# Designing a nanobody against a single-strand binding protein

The target is a single-strand binding protein family protein from Bacillota, possibly just one domain of it.

Target sequence: MEGMNNVVELCGSIADKPRFSHMGGSESYFSFPLDIERLSGFVDTVNIIVRQEMLEKLEIEDSQHIAVTGELRSFNNKRGDGSRLVISVFAKELYFTDDEDKNLVRLTGAICKKPNLRKTPMGRQICDIMLAVNRRYGRSDYLPCIAWGRLAEGAAELAVGDTISLEGRIQSRKYIKNENGAATERTAFEVSIVTLLP

Starting nanobody, numbered sequentially along the chain: EVQLVESGGGLVQTGDSLRLSCAASGSTFNIAVMAWFRQAPGKQRELVARVVNDDTARYADFAKVRFTISRDTAKQTVYLQMSSLRPEDTAVYYCAVRKRGKMYWGQGTQVTVSS

Predicted structure:
Amino acid sequence: MEGMNNVVELCGSIADKPRFSHMGGSESYFSFPLDIERLSGFVDTVNIIVRQEMLEKLEIEDSQHIAVTGELRSFNNKRGDGSRLVISVFAKELYFTDDEDKNLVRLTGAICKKPNLRKTPMGRQICDIMLAVNRRYGRSDYLPCIAWGRLAEGAAELAVGDTISLEGRIQSRKYIKNENGAATERTAFEVSIVTLLP
Amino acid sequence: EVQLVESGGGLVQTGDSLRLSCAASGSTFNIAVMAWFRQAPGKQRELVARVVNDDTARYADFAKVRFTISRDTAKQTVYLQMSSLRPEDTAVYYCAVRKRGKMYWGQGTQVTVSS
């Protein structure tokens, strides 16, 4: 059952060449953006983290179409600006494919903040959920999730400490951050919930 | 099923600007990504820039400062504004679109930057 609480399955197109990201132990990790098309034609761009060994086996180039399986991870980005939570997919497998674009996340975790039920300016109900998903050795990922409409009403009834399972997709949104009088465009990531599971 | 026609290439001098355009026709609904690539003689084709439906753009490192990509969704046309051109920008520039995972390519337009 290990690894069943955090499953990501993506299919999309590489939007830029991989670049060095960080070291983890003795391993080098690279990151690249993956464009994932919605049926509407809109694109979510998701950050993929991958071990150098996996990249070398595949010889990844810009604009190639790939499938990725892995885990959704979060980490605090406190360097330089105050952006708090960065969401990335840690790849466990990737390969070239002709398959249609796919964006599937399955998570099981604990509600770690009181759900925040609110309305958009257009009057649609949404509920913000912060989900703590455990990793090995006592570490957790804190993953922002959004529920819409009737799901938002159900999500708002959840309590801190409740364990839930969900399916959804990773979505990105742009926002503007002001730093010392300079406006900078940033991208935030969240899980858009499709199904809450008992 | 998507046809792409580039225009705007030509011979220019170092320091000049040039605007490329590419019109898409055929089955153009749900085009998610429009892009420009280039290929210099003896080199592999490389991404210059791409833009998605919400006008979010990404650029190759060499293009970030000097080039601007934009699209007109109503006309299904993508543009590349190139400024401060250098001899190393000499290449065939290709328009490309990605639709439902497939790439469609134009025939290319030559850009030549003289010293």

All structures and binding outcomes here come from computer predictions of the complex, and none is measured.

## 1. Position 53

The starting nanobody is our first baseline, and the model cannot place it reliably enough to assign contacts. What happens with N to R at position 53, in its CDR2 loop?

Result: The design is less likely to bind, by the model. Its placement remains uncertain, so no contact explains the drop, and the baseline stays.

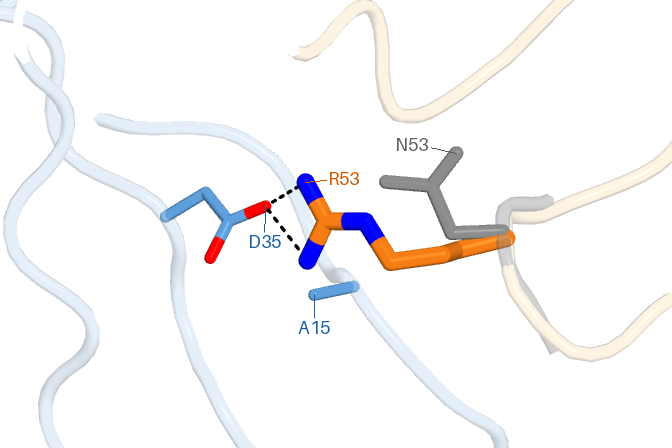
N to R at position 53, with the old binder laid onto the new pose: old side chain gray, new one orange, target A15 and D35 blue. Only one of the repeated predictions is pictured each time, with dashes for its possible hydrogen bonds; only those that persist from model to model count as bonds in the text.

## 2. Position 101

The binder's G101, in CDR3, has neither a side chain nor a known partner. Does G to R at position 101 help?

Result: The model makes binding less likely and still finds no reliable pose. The loop may need glycine's flexibility, though that is a guess. G101 stays.

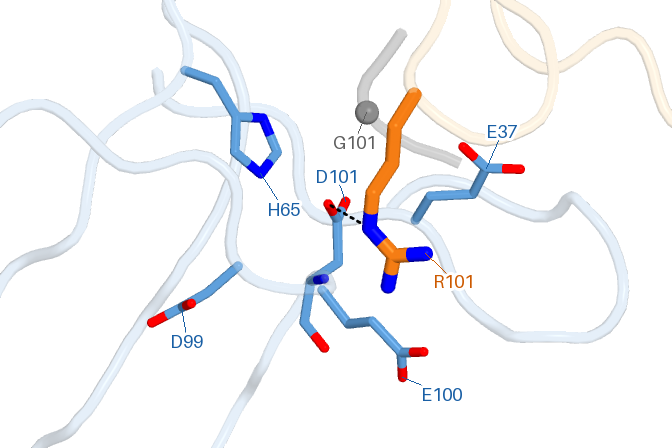
G to R at position 101, with target E37, H65, D99, E100 and D101.

## 3. Position 50

R to E at position 50 reverses a charge in CDR2, at a residue with no assigned contacts. Which way does the prediction move?

Result: Binding becomes less likely. The positive charge may matter, but without a dependable pose we cannot name a partner. R50 is kept.

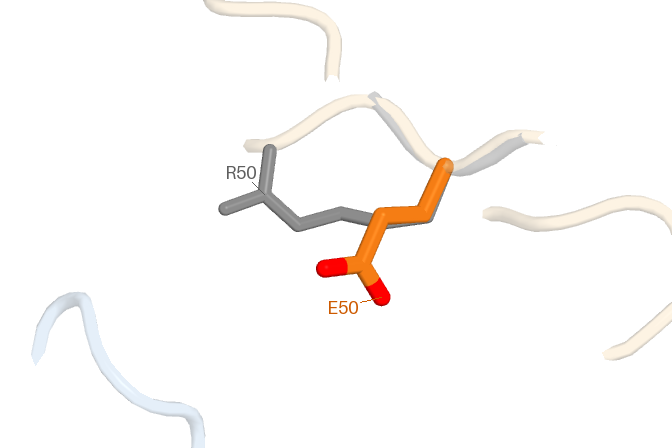
R to E at position 50, with the old binder laid onto the new pose and no target residue close enough to draw.

## 4. Positions 30, 56 and 101

Now take one mutation in each binding loop: N to G at position 30, T to Y at position 56 and G to L at position 101. None of the old residues has known contacts. How does the combination fare?

Result: By the model, it is less likely to bind, and it is dropped. The pose is unresolved, and no single mutation can be blamed.

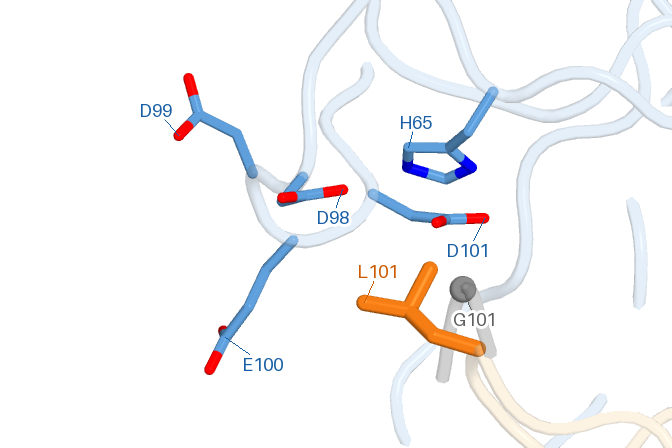
G to L at position 101, with target H65, D98, D99, E100 and D101.

## 5. Position 53

N to D at position 53 keeps nearly the same shape but adds a negative charge. With this residue's partners still unknown, what would you expect?

Result: This design is predicted to be less likely to bind. There is no trustworthy structure to say why, and N53 remains.

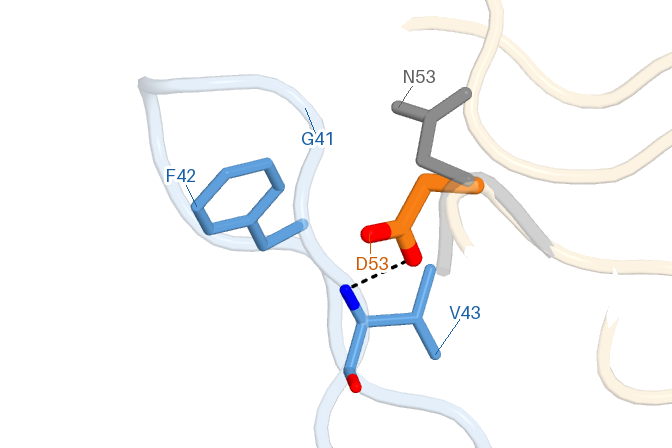
N to D at position 53, with target G41, F42 and V43.

## 6. Positions 30, 50 and 56

Again without contacts to guide us, what follows from N to S at position 30, R to Y at position 50 and T to D at position 56?

Result: The model finds binding less likely, so the baseline holds. The binder is still not placed with confidence, and the mutations' effects cannot be separated.

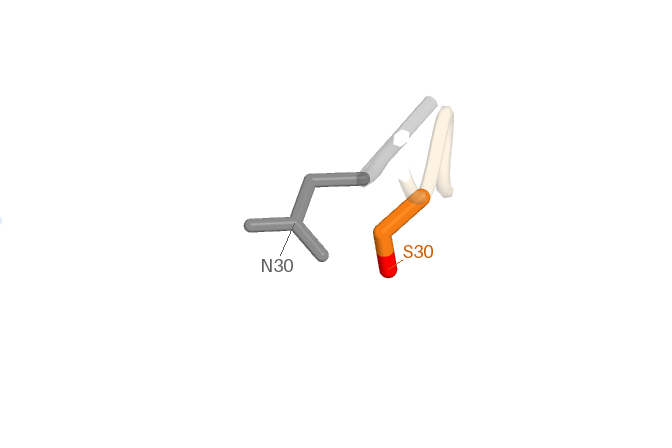
N to S at position 30, with the old binder laid onto the new pose and no target residue within drawing range.

## 7. Position 56

T to E at position 56 replaces a short polar CDR2 residue, its contacts unknown, with a longer acidic one. Does that suit the target?

Result: The design is more likely to bind, by the model, and becomes the baseline. An interface can now be read, yet the binder's E56 makes no consistent contact in it, so the contacts do not explain the gain.

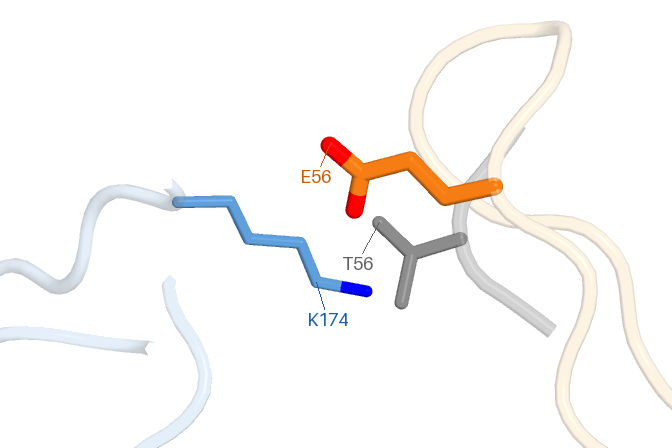
T to E at position 56, with target K174.

## 8. Position 32

In this baseline, A32 of CDR1 rests against target E37 and G41. What does A to Y at position 32 do?

Result: It leaves the design less likely to bind in the model, and the pose becomes uncertain. The aromatic ring probably needs more room than this spot offers. A32 stays.

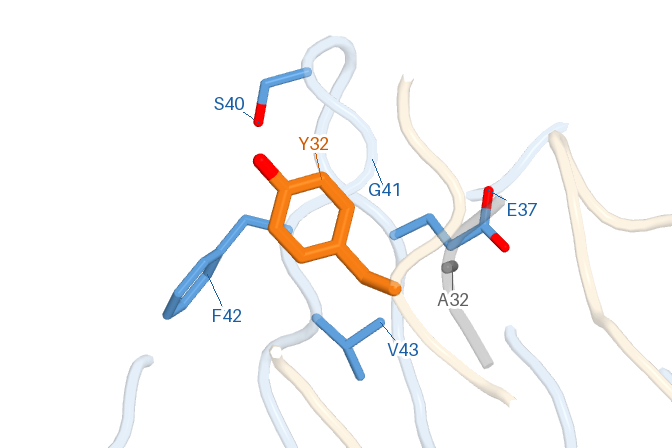
A to Y at position 32, with target E37, S40, G41, F42 and V43.

## 9. Position 53

The binder's N53 lies against target F42 and V43 and hydrogen-bonds to the V43 backbone. How about N to H at position 53?

Result: Binding is far less likely, by the model, and the mutation is not kept. No reliable pose survives. Histidine can also form hydrogen bonds, so simple chemistry does not explain the loss on this baseline.

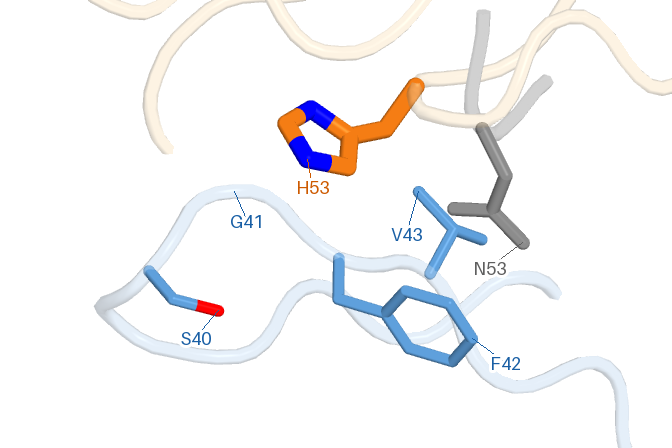
N to H at position 53, with target S40, G41, F42 and V43.

## 10. Position 32

Return to the binder's A32, beside target E37 and G41. What happens with an aliphatic replacement, A to L at position 32?

Result: The model judges the design less likely to bind and cannot settle on a placement. Leucine and tyrosine both lose to alanine, which suggests a size limit. The baseline is unchanged.

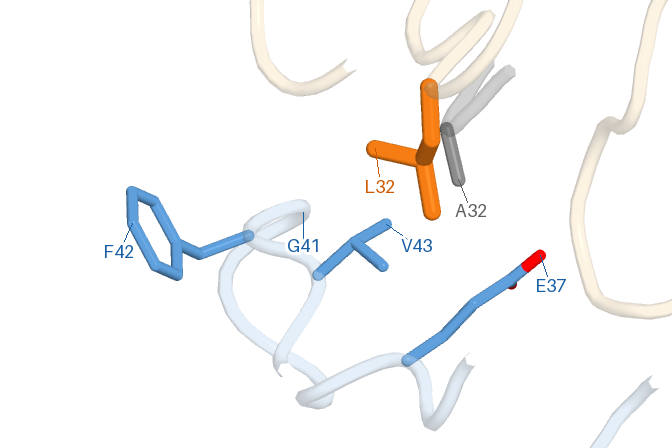
A to L at position 32, with target E37, G41, F42 and V43.

## 11. Positions 30, 32 and 50

The binder's N30 touches target S40, and its A32 touches target E37 and G41. Its R50 leans on target A15, hydrogen-bonds to that residue's backbone and forms a salt bridge with target D35. What comes of N to L at position 30, A to H at position 32 and R to M at position 50?

Result: Predicted to be far less likely to bind, this design loses its defined pose and is discarded. Crowding at 32 and the missing salt bridge at 50 are plausible causes, but neither is isolated.

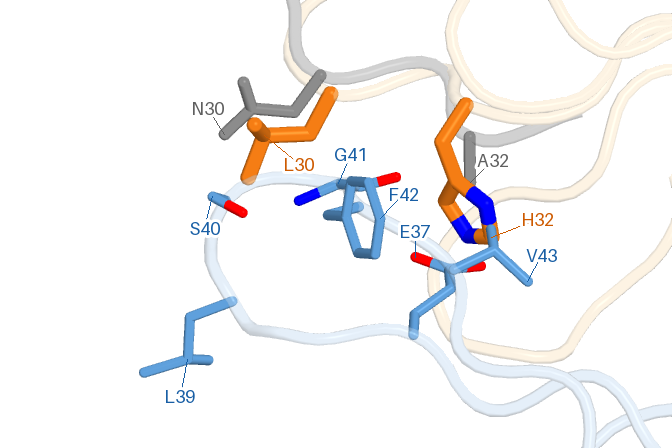
N to L at position 30 and A to H at position 32, laid onto the earlier pose, with target E37 and L39 through V43.

## 12. Position 33

V33 of CDR1 only grazes target D35 and V43. Does the extra carbon from V to I at position 33 matter?

Result: The design is about as likely to bind as the baseline, by the model, and is not adopted. I33 brushes the same residues just as lightly. Binder L47 and V52 gain contact with target D62 and V43, respectively, while binder M103 leaves target S63 and binder K64 nears the like-charged target R19. These shifts may cancel out.

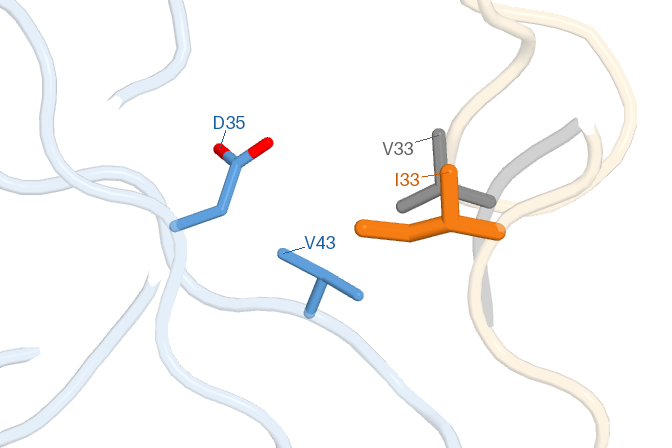
V to I at position 33, with target D35 and V43.

## 13. Position 53

Recall that the binder's N53 meets target F42 and V43 and hydrogen-bonds to the latter's backbone. Would N to M at position 53 suit these hydrophobic neighbors?

Result: The model rates binding far less likely and gives no dependable pose. Methionine's side chain is a poor hydrogen-bonding partner, which may contribute. The baseline keeps N53.

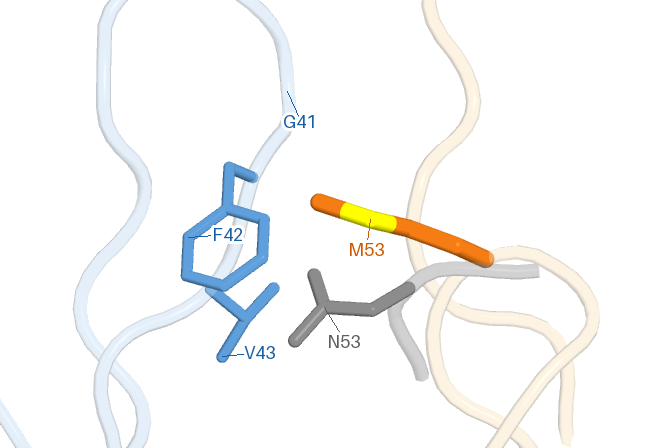
N to M at position 53, laid onto the earlier pose, with target G41, F42 and V43.

## 14. Position 50

The binder's R50 contacts target A15, including a backbone hydrogen bond, and pairs with target D35. What is the effect of R to D at position 50?

Result: The design is far less likely to bind, by the model, and its placement becomes unclear. Aspartate is probably too short to replace arginine's contacts and may repel target D35. This fits the earlier loss with glutamate, and R50 stays.

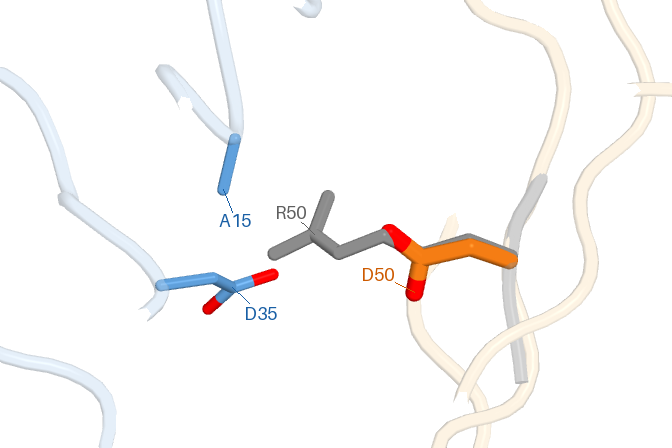
R to D at position 50, laid onto the earlier pose, with target A15 and D35.

## 15. Positions 53, 56 and 98

The binder's N53 sits against target F42 and V43, and its E56 has no regular partner. R98, in CDR3, touches target S13 and E37, hydrogen-bonds to S13 and forms salt bridges with target E37 and D101. What do you predict for N to H at position 53, E to T at position 56 and R to L at position 98?

Result: By the model, this design is far more likely to bind, and all three mutations enter the baseline. H53 keeps asparagine's contacts, including the hydrogen bond to the target's V43 backbone. The restored T56 touches and hydrogen-bonds to target K174, while L98 rests against target E37. Binder R50 gains hydrogen bonds to target S13 and the I14 backbone, binder L47 meets target D62, and binder M103 loses target S63.

Removing R98 may free target S13 for the binder's R50, but no mutation can take sole credit. H53 alone did much worse, and T56 earlier lost to E56, so their effects appear to depend on the surrounding sequence.

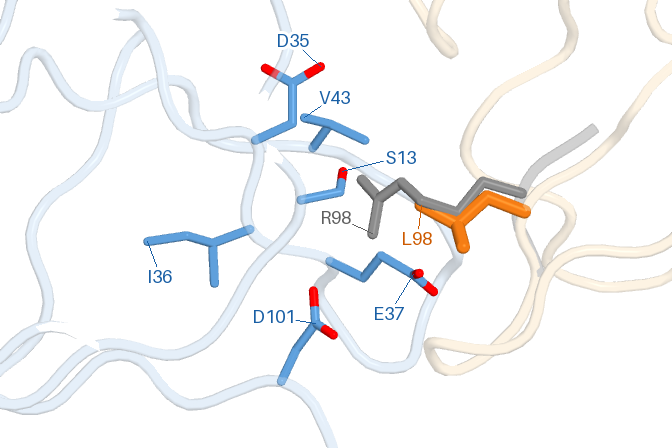
R to L at position 98, with target S13, D35, I36, E37, V43 and D101.

## 16. Position 33

The binder's V33 now makes only faint contact with target V43. What does V to I at position 33 do on this baseline?

Result: Binding is more likely, by the model, and I33 joins the baseline. It now sits snugly against target V43. Binder R100 gains contact with target L39, while binder G101 loses a backbone hydrogen bond to target E37. The same mutation made little difference before, so the intervening changes may have brought target V43 within reach.

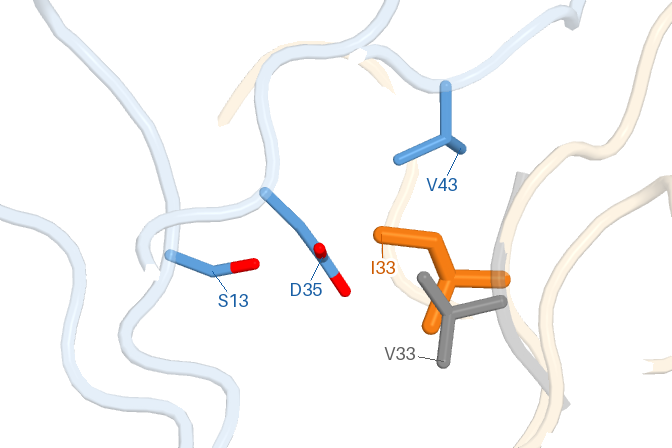
V to I at position 33, with target S13, D35 and V43.

## 17. Position 100

R100 of CDR3 lies along target E37 and L39, hydrogen-bonds to E37 through its own backbone and forms a salt bridge with target E100. How does R to I at position 100 compare?

Result: The model finds it less likely to bind, so R100 stays. I100 keeps the backbone bond and touches target E37 and E100, but loses the salt bridge and the contact with target L39. Binder R58 also loses its salt bridge with target D16. Reduced charge pairing is a likely cause.

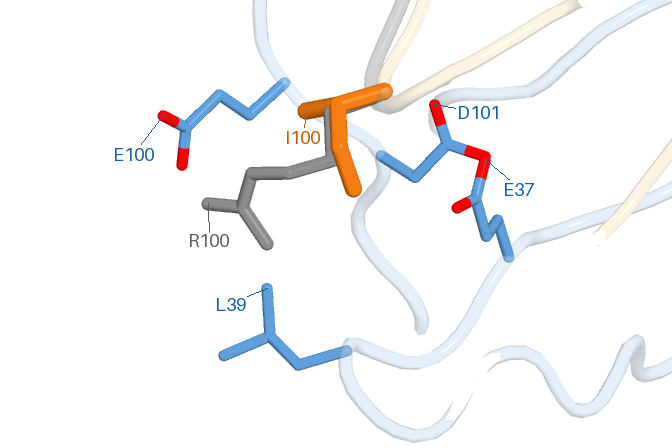
R to I at position 100, with target E37, L39, E100 and D101.

## What the predictions favor

The best overall is design 16, which the model places confidently and finds far more likely to bind than the start. It carries V to I at position 33, N to H at position 53 and R to L at position 98.

Final sequence: EVQLVESGGGLVQTGDSLRLSCAASGSTFNIAIMAWFRQAPGKQRELVARVVHDDTARYADFAKVRFTISRDTAKQTVYLQMSSLRPEDTAVYYCAVLKRGKMYWGQGTQVTVSS

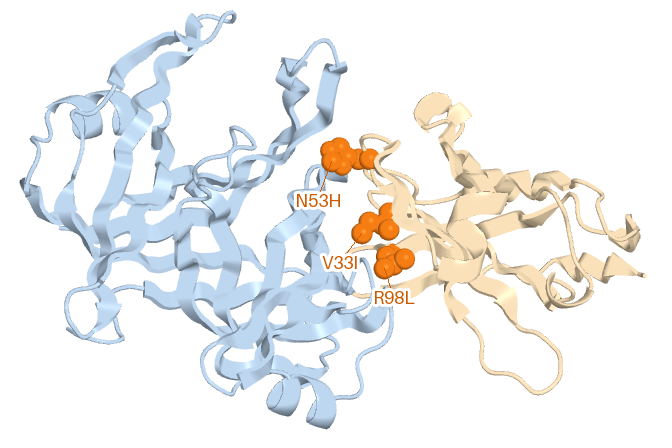
The final complex, with the target pale blue, the binder pale orange and side chains that differ from the start as orange spheres.

The predictions favor a close fit along target residues E37 to V43. On the binder, that means a small A32, a hydrophobic I33 and V52 against target V43, and a residue at 53 that can hydrogen-bond to the target's backbone. H53 is favored only in the company of T56 and L98, and I33 helps only once that set is present.

They also favor well-placed charges. Binder R50 pairs with target D35 and hydrogen-bonds to target S13, I14 and S63, while binder R100 pairs with target E100. Other modelled salt bridges, untested by mutation, join binder D54 to target K174, binder R58 to target D16, and binder D61 to target K17 and R19. The binder's N30, T56 and G101 backbone add hydrogen bonds.

The changes to avoid, by the model, are bulk at 32, an acid at 50, methionine at 53 and isoleucine at 100. Arginine or aspartate at 53 and arginine at 101 are also disfavored, though in designs with uncertain poses. Not every salt bridge needs preserving, since the best design does without those of binder R98.